The target is the HicB-like antitoxin of toxin-antitoxin system domain-containing protein, from bacteria.

Target sequence: MKYHYSMVIQWSEEDQLFLVHLPEFSWQQFHTHGKTYEEAARNGKEVIENFVEMLIEENQPLPEPRILPKKPLKIA

Starting minibinder: SEPREILDKTKEAGREVVKELGLPPSVLGPERIMQLFGAVLFARDYVKDRPGIDELDLIYKTVYQALKELKENGEVLIDPRYVEEELAQ

The predicted pose of the binder on its target:
Amino acid sequence: MKYHYSMVIQWSEEDQLFLVHLPEFSWQQFHTHGKTYEEAARNGKEVIENFVEMLIEENQPLPEPRILPKKPLKIA
Amino acid sequence: SEPREILDKTKEAGREVVKELGLPPSVLGPERIMQLFGAVLFARDYVKDRPGIDELDLIYKTVYQALKELKENGEVLIDPRYVEEELAQ
């Protein structure tokens, strides 16, 4: 994959699943899910790939990746 | 490709469902189509380990639920439990 999109993985107590939010793909709050962090991340990456491929084929603009600034932020 | 097939079937389902629900076809703009595509991908991931799931039925039921929620509540919501219950029959 050429673009570096963001992924947020959060546990849902109600659904008993990790829910995946892809912030750059803003038409949807939750894009996929998984029973483990690994599954959720794999599914999220696959959804990103599917959206990118279909947006290109449909001649629609790709969302702009949210990348970190050139200077590192202090973590603590 | 598989995502192309899913998107095309999603568009076809969308056209049928807007007729059934009495929605104007104009609700199916490009962003809405991607939203419905995303809803289908969400539902597929929920059931992908189950044998016997009919993909066309999954797509239709997902699109129907999404557009019904849009008509009734003004926003598209996916409830994984609804998809599980409908497909388990």

All structures and binding effects described here are computed predictions, and none has been measured.

## Mutant 1: P3F

With P3F, the binder is predicted to hold the target far more loosely than its parent, the starting design. P3, in helix 1, rests against target N50 and M54. Phenylalanine instead meets target N43, E46 and V47, and the binder shifts, breaking the salt bridge from its R4 to target E58. The ring probably needs more room than the proline site offers.

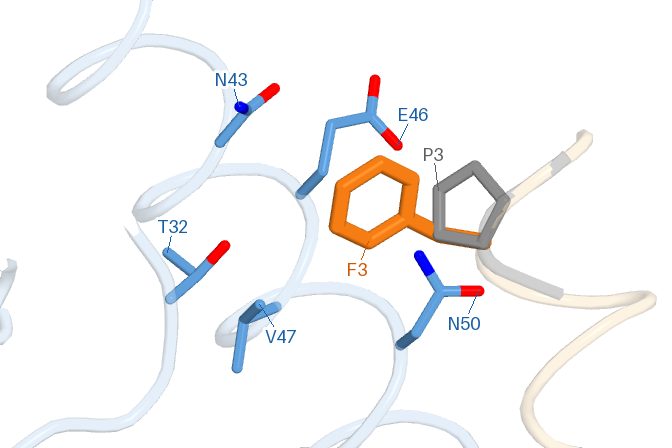
P3F, with the old binder laid onto the new pose, the old side chain gray, the new one orange, and target T32, N43, E46, V47 and N50 blue. These views use one predicted model apiece and draw its polar contacts as dashes; the text counts only contacts that most of the models share.

## Mutant 2: M34L

Assessed by modelling, M34L falls far short of the parent. M34, in helix 2, lies against target W27, M54 and L55, whereas the leucine mutant cannot be placed reliably on the target. Both residues are hydrophobic, so the patch may require methionine's longer, unbranched shape.

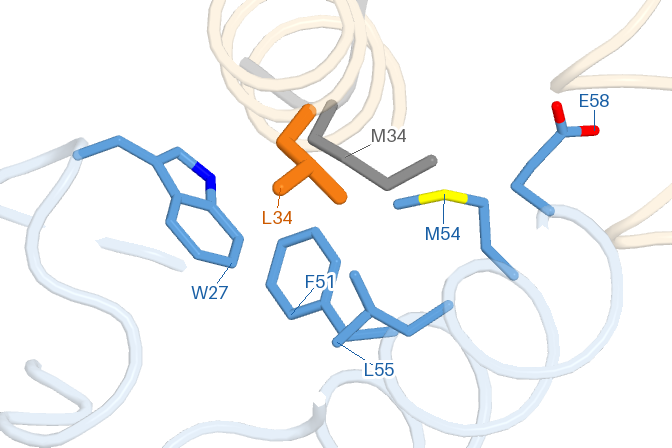
M34L beside target W27, F51, M54, L55 and E58.

## Mutant 3: Q35D

Think of Q35D as a downgrade to predicted binding. Q35, in helix 2, touches target W27 and hydrogen-bonds to its backbone. Aspartate still touches and bonds to W27, but the backbone bond disappears, as does binder M34's contact with that tryptophan. New contacts elsewhere apparently do not compensate.

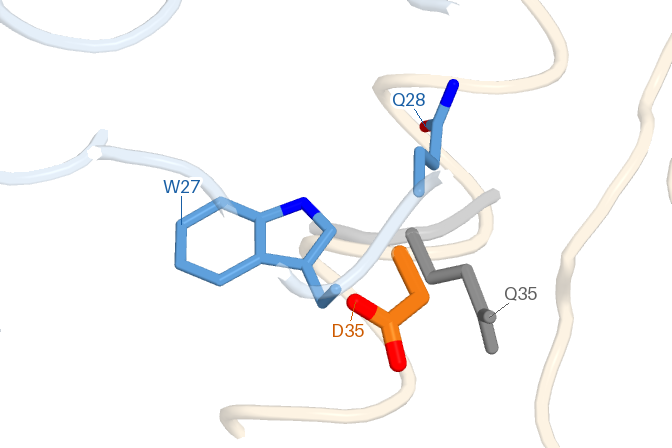
Q35D with target W27 and Q28.

## Mutant 4: P30H

The expected effect of P30H on affinity is strongly detrimental. Both residues touch target Q60 from helix 2, and the mutant even adds contacts elsewhere, so contacts do not explain the result. Proline's rigid ring may help shape this part of the helix.

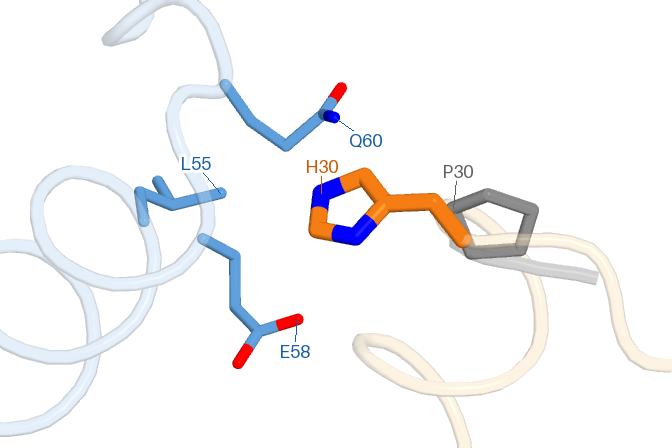
P30H near target L55, E58 and Q60.

## Mutant 5: E31L

Modelling suggests that the binder retains its affinity with E31L. Glutamate and leucine both lean on target W27 from helix 2, which implies that the contact needs side-chain carbons more than a charge. The mutation is not carried forward.

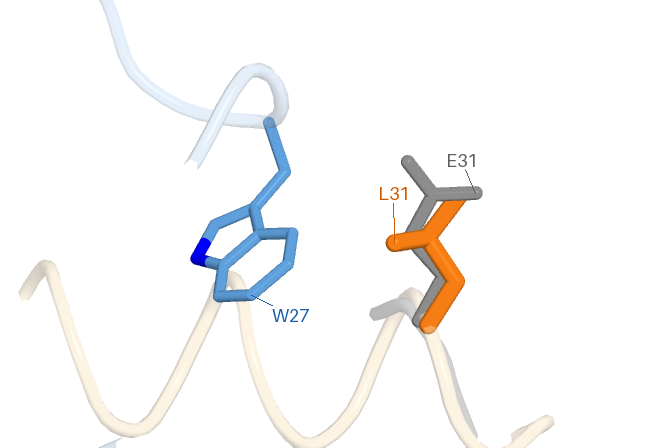
E31L beside target W27.

## Mutant 6: L7P

With L7P, the binder is predicted to bind about as tightly as the parent. L7, in helix 1, touches target M54 and E58, while proline reaches only M54. Binder P3 and R4 also lose packing, but binder L41 gains contact with target V47 and F51, perhaps offsetting the loss. The parent stays unchanged.

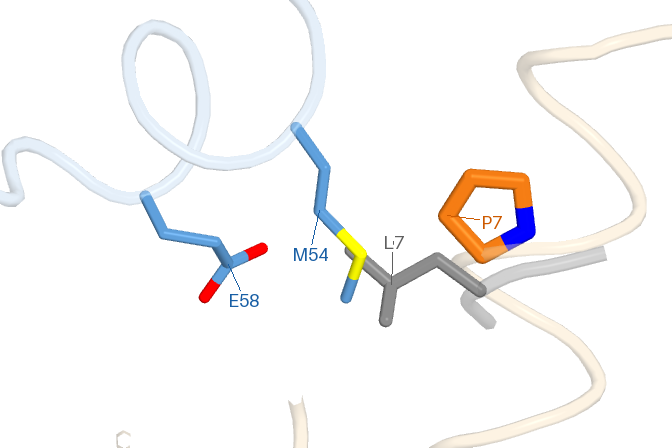
L7P with target M54 and E58.

## Mutant 7: F37L

In the predictions, F37L greatly underperforms the parent. F37, in helix 2, sits against target N50, F51 and M54, and with leucine no dependable binding arrangement emerges. A broad aromatic face probably fills this site in a way that a smaller aliphatic group cannot.

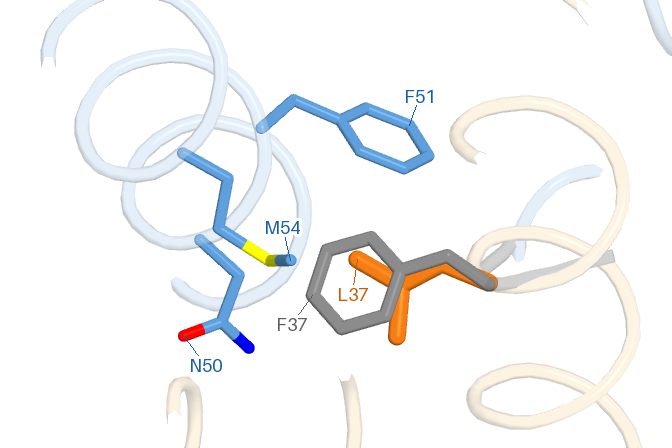
F37L beside target N50, F51 and M54.

## Mutant 8: G38Y

G38Y amounts to a large downgrade in computed binding. G38, in helix 2, hydrogen-bonds through its backbone to target Q28, but the tyrosine mutant's position on the target is uncertain. Glycine allows a close approach that a bulky ring would probably obstruct.

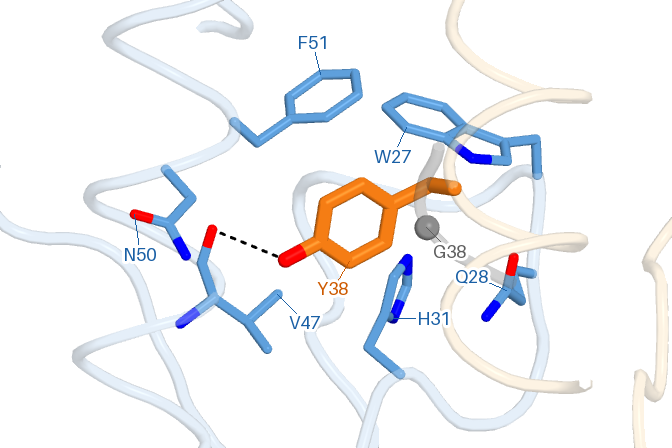
G38Y among target W27, Q28, H31, V47, N50 and F51.

## Mutant 9: L7K

The predicted effect of L7K on affinity is highly detrimental. Lysine keeps leucine's contact with target M54 and trades packing on target E58 for a salt bridge to E57. Binder P3 and R4 lose packing, as they do with L7P, but here R4 also loses its bridge to target E58. That difference, or a charge beside the hydrophobic methionine, may explain why lysine fares worse than proline.

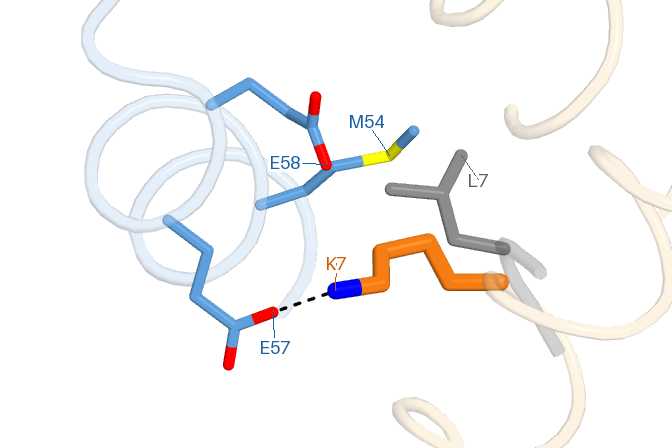
L7K with target M54, E57 and E58.

## Mutant 10: D45V

Modelling suggests that the binder gains a great deal of affinity with D45V. D45, in helix 2, hydrogen-bonds to target T32 but lies near the negatively charged target E46. Valine gives up the bond and packs against target H33, while binder Y46 loses contact with target L17. Relief from charge repulsion, together with the new packing, probably outweighs these losses. This mutant becomes the parent.

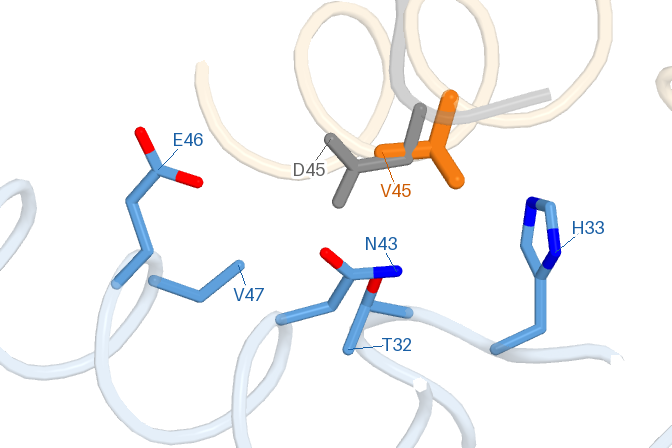
D45V among target T32, H33, N43, E46 and V47.

## Mutant 11: R4T

With R4T, the binder is expected to bind more loosely than its new parent. R4, in helix 1, lies along target M54 and forms salt bridges with target E57 and E58. Threonine offers only a hydrogen bond to E57. A new bond from binder S1 to target E53 seems insufficient to replace arginine's reach and charge.

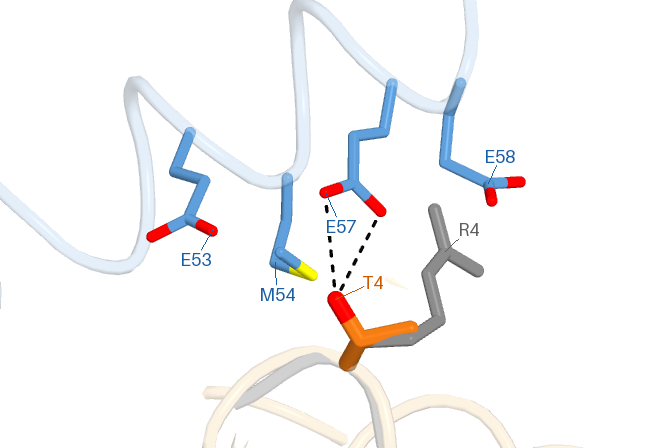
R4T near target E53, M54, E57 and E58.

## Mutant 12: Y46R

When modelled, Y46R performs far below the parent. At this helix 2 position, both residues touch target H33 and hydrogen-bond to it through their backbone, so the direct contacts leave the drop unexplained. Binder E31 does lose contact with target W27, and a flexible cation may suit the histidine less well than an aromatic ring does.

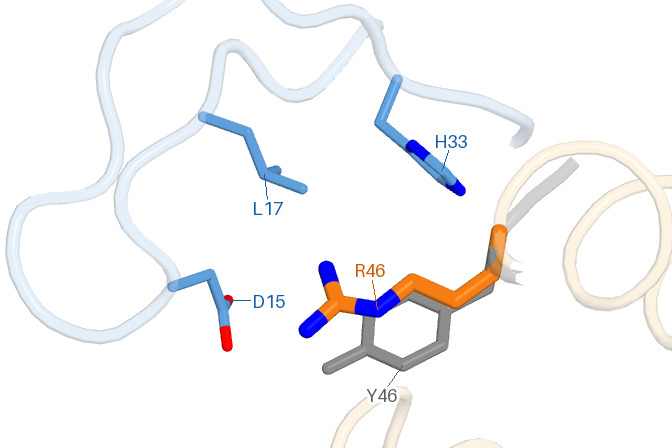
Y46R with target D15, L17 and H33.

## Mutant 13: L41Y

Consider L41Y a major downgrade to predicted binding. L41, in helix 2, only grazes target N50, whereas tyrosine hydrogen-bonds to it. The added bond does not explain the decline, but accommodating a larger ring and stripping water from its hydroxyl may cost more than the bond returns.

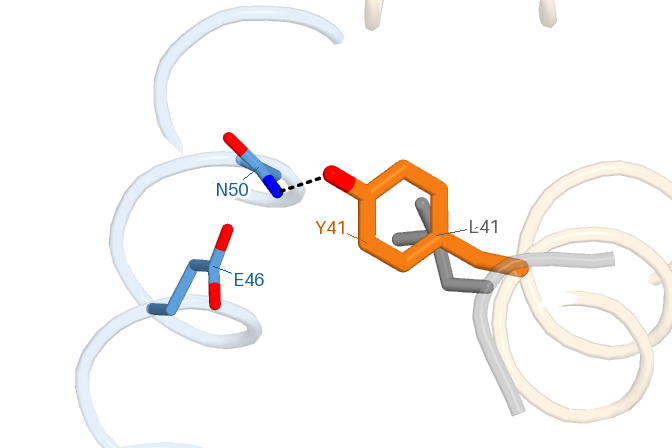
L41Y beside target E46 and N50.

## Mutant 14: E86A

The computed effect of E86A on affinity is beneficial. Neither residue makes lasting contact with the target from helix 4, so the effect appears indirect. In a binder loop, L77 now meets target Q29 and F30, and I78 meets target Q28. Meanwhile, binder G38 loses its bond to target Q28, and binder R81 its bridges to target E14 and D15. The loop packing may be the better side of this trade. The parent now carries both D45V and E86A.

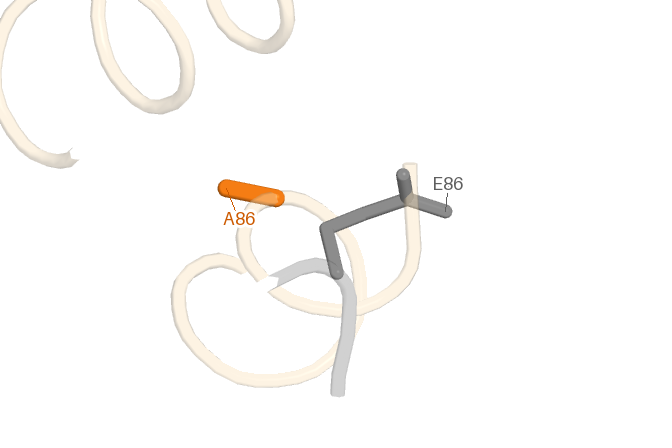
E86A, with the old binder laid onto the new pose and no target residue close enough to draw.

## Mutant 15: Q35W

Modelling indicates that affinity is about unchanged with Q35W. Tryptophan preserves glutamine's packing on target W27 and the bond to its backbone, and also touches target Q28, which binder I78 releases. Comparison with Q35D suggests that keeping this backbone bond, or staying uncharged, matters more than size. The mutation is not kept.

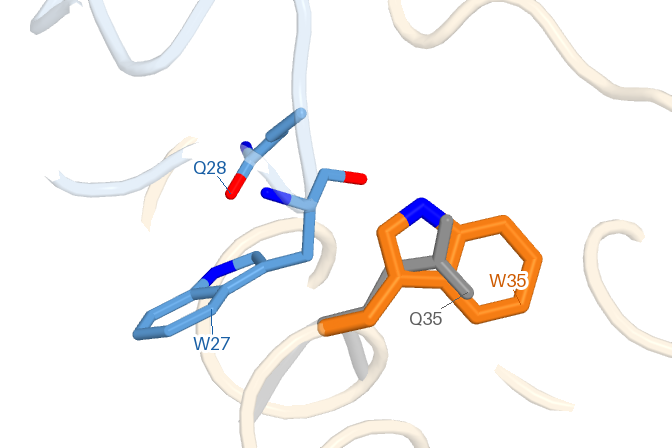
Q35W with target W27 and Q28.

## Mutant 16: P3F

On the current parent, P3F is again predicted to loosen binding greatly. Phenylalanine keeps proline's contact with target N50 but exchanges target M54 for E46. As before, binder R4 loses target M54 and E58, and binder L7 loses target E58. The repetition suggests that the ring displaces helix 1 in either background.

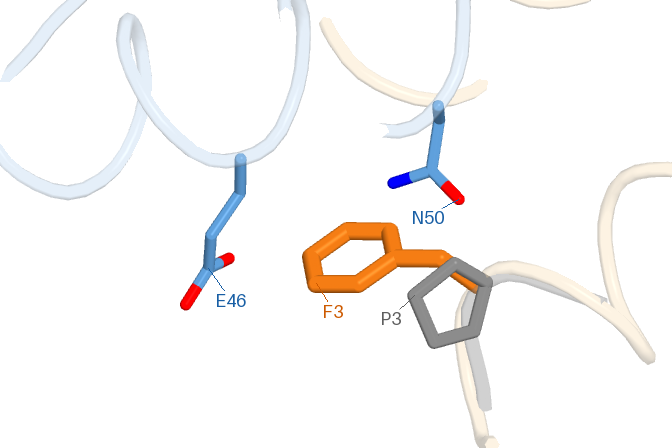
P3F near target E46 and N50, with the old binder laid onto the new pose.

## Mutant 17: L77H

Assessed computationally, L77H performs much like the parent. The binder's loop residue L77 rests on target Q29 and F30, while histidine merely brushes Q29. Binder R81 regains its salt bridges to target E14 and D15, possibly balancing the lost packing. The parent is retained.

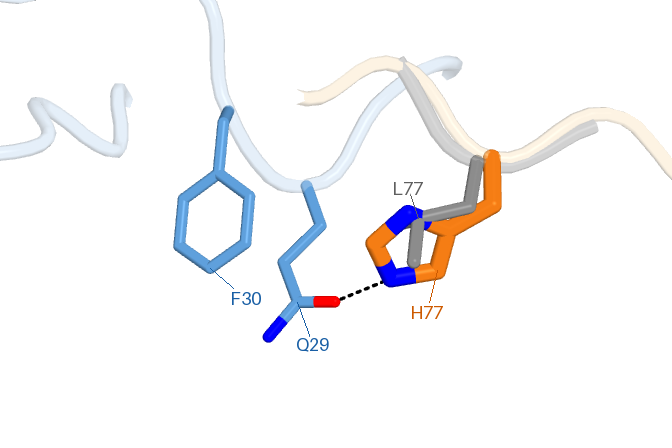
L77H beside target Q29 and F30.

## The final design

The best design carries D45V and E86A and is predicted, with a confidently modelled interface, to bind far better than the start.

Final sequence: SEPREILDKTKEAGREVVKELGLPPSVLGPERIMQLFGAVLFARVYVKDRPGIDELDLIYKTVYQALKELKENGEVLIDPRYVEEALAQ

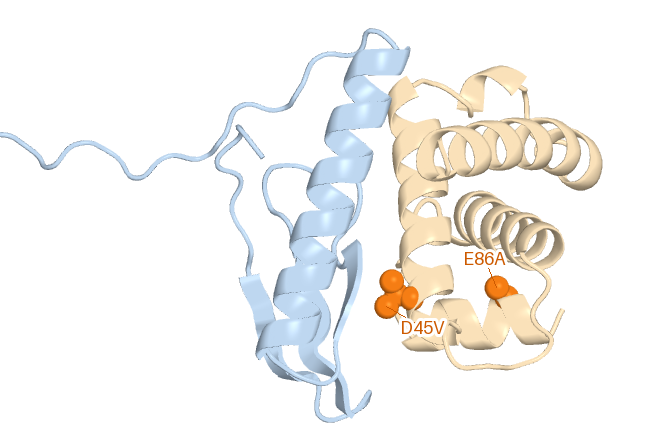
The final complex, with the target pale blue, the binder pale orange, and the side chains changed by D45V and E86A as orange spheres.

## What this target wants

The predictions favor a binder whose helix 2 fits closely against target W27, F51, M54 and L55. On the binder, that means flexible methionine at 34, an aromatic ring at 37 and glycine at 38, flanked by proline at 30 and leucine at 41. Near target H33, they favor a small hydrophobic residue at binder position 45 and tyrosine at 46. Binder position 31 accepts glutamate or leucine, and 35 accepts neutral residues that bond to the backbone of target W27.

In helix 1, the models prefer compact proline at 3, a nonpolar residue at 7, and a long cation at 4 that reaches target E57 and E58. Away from the interface, they prefer alanine to glutamate at 86. The binder features they disfavor are negative charge at 35 or 45, positive charge at 7 or 46, leucine at 34 or 37, and bulky aromatic rings at 3, 30, 38 or 41.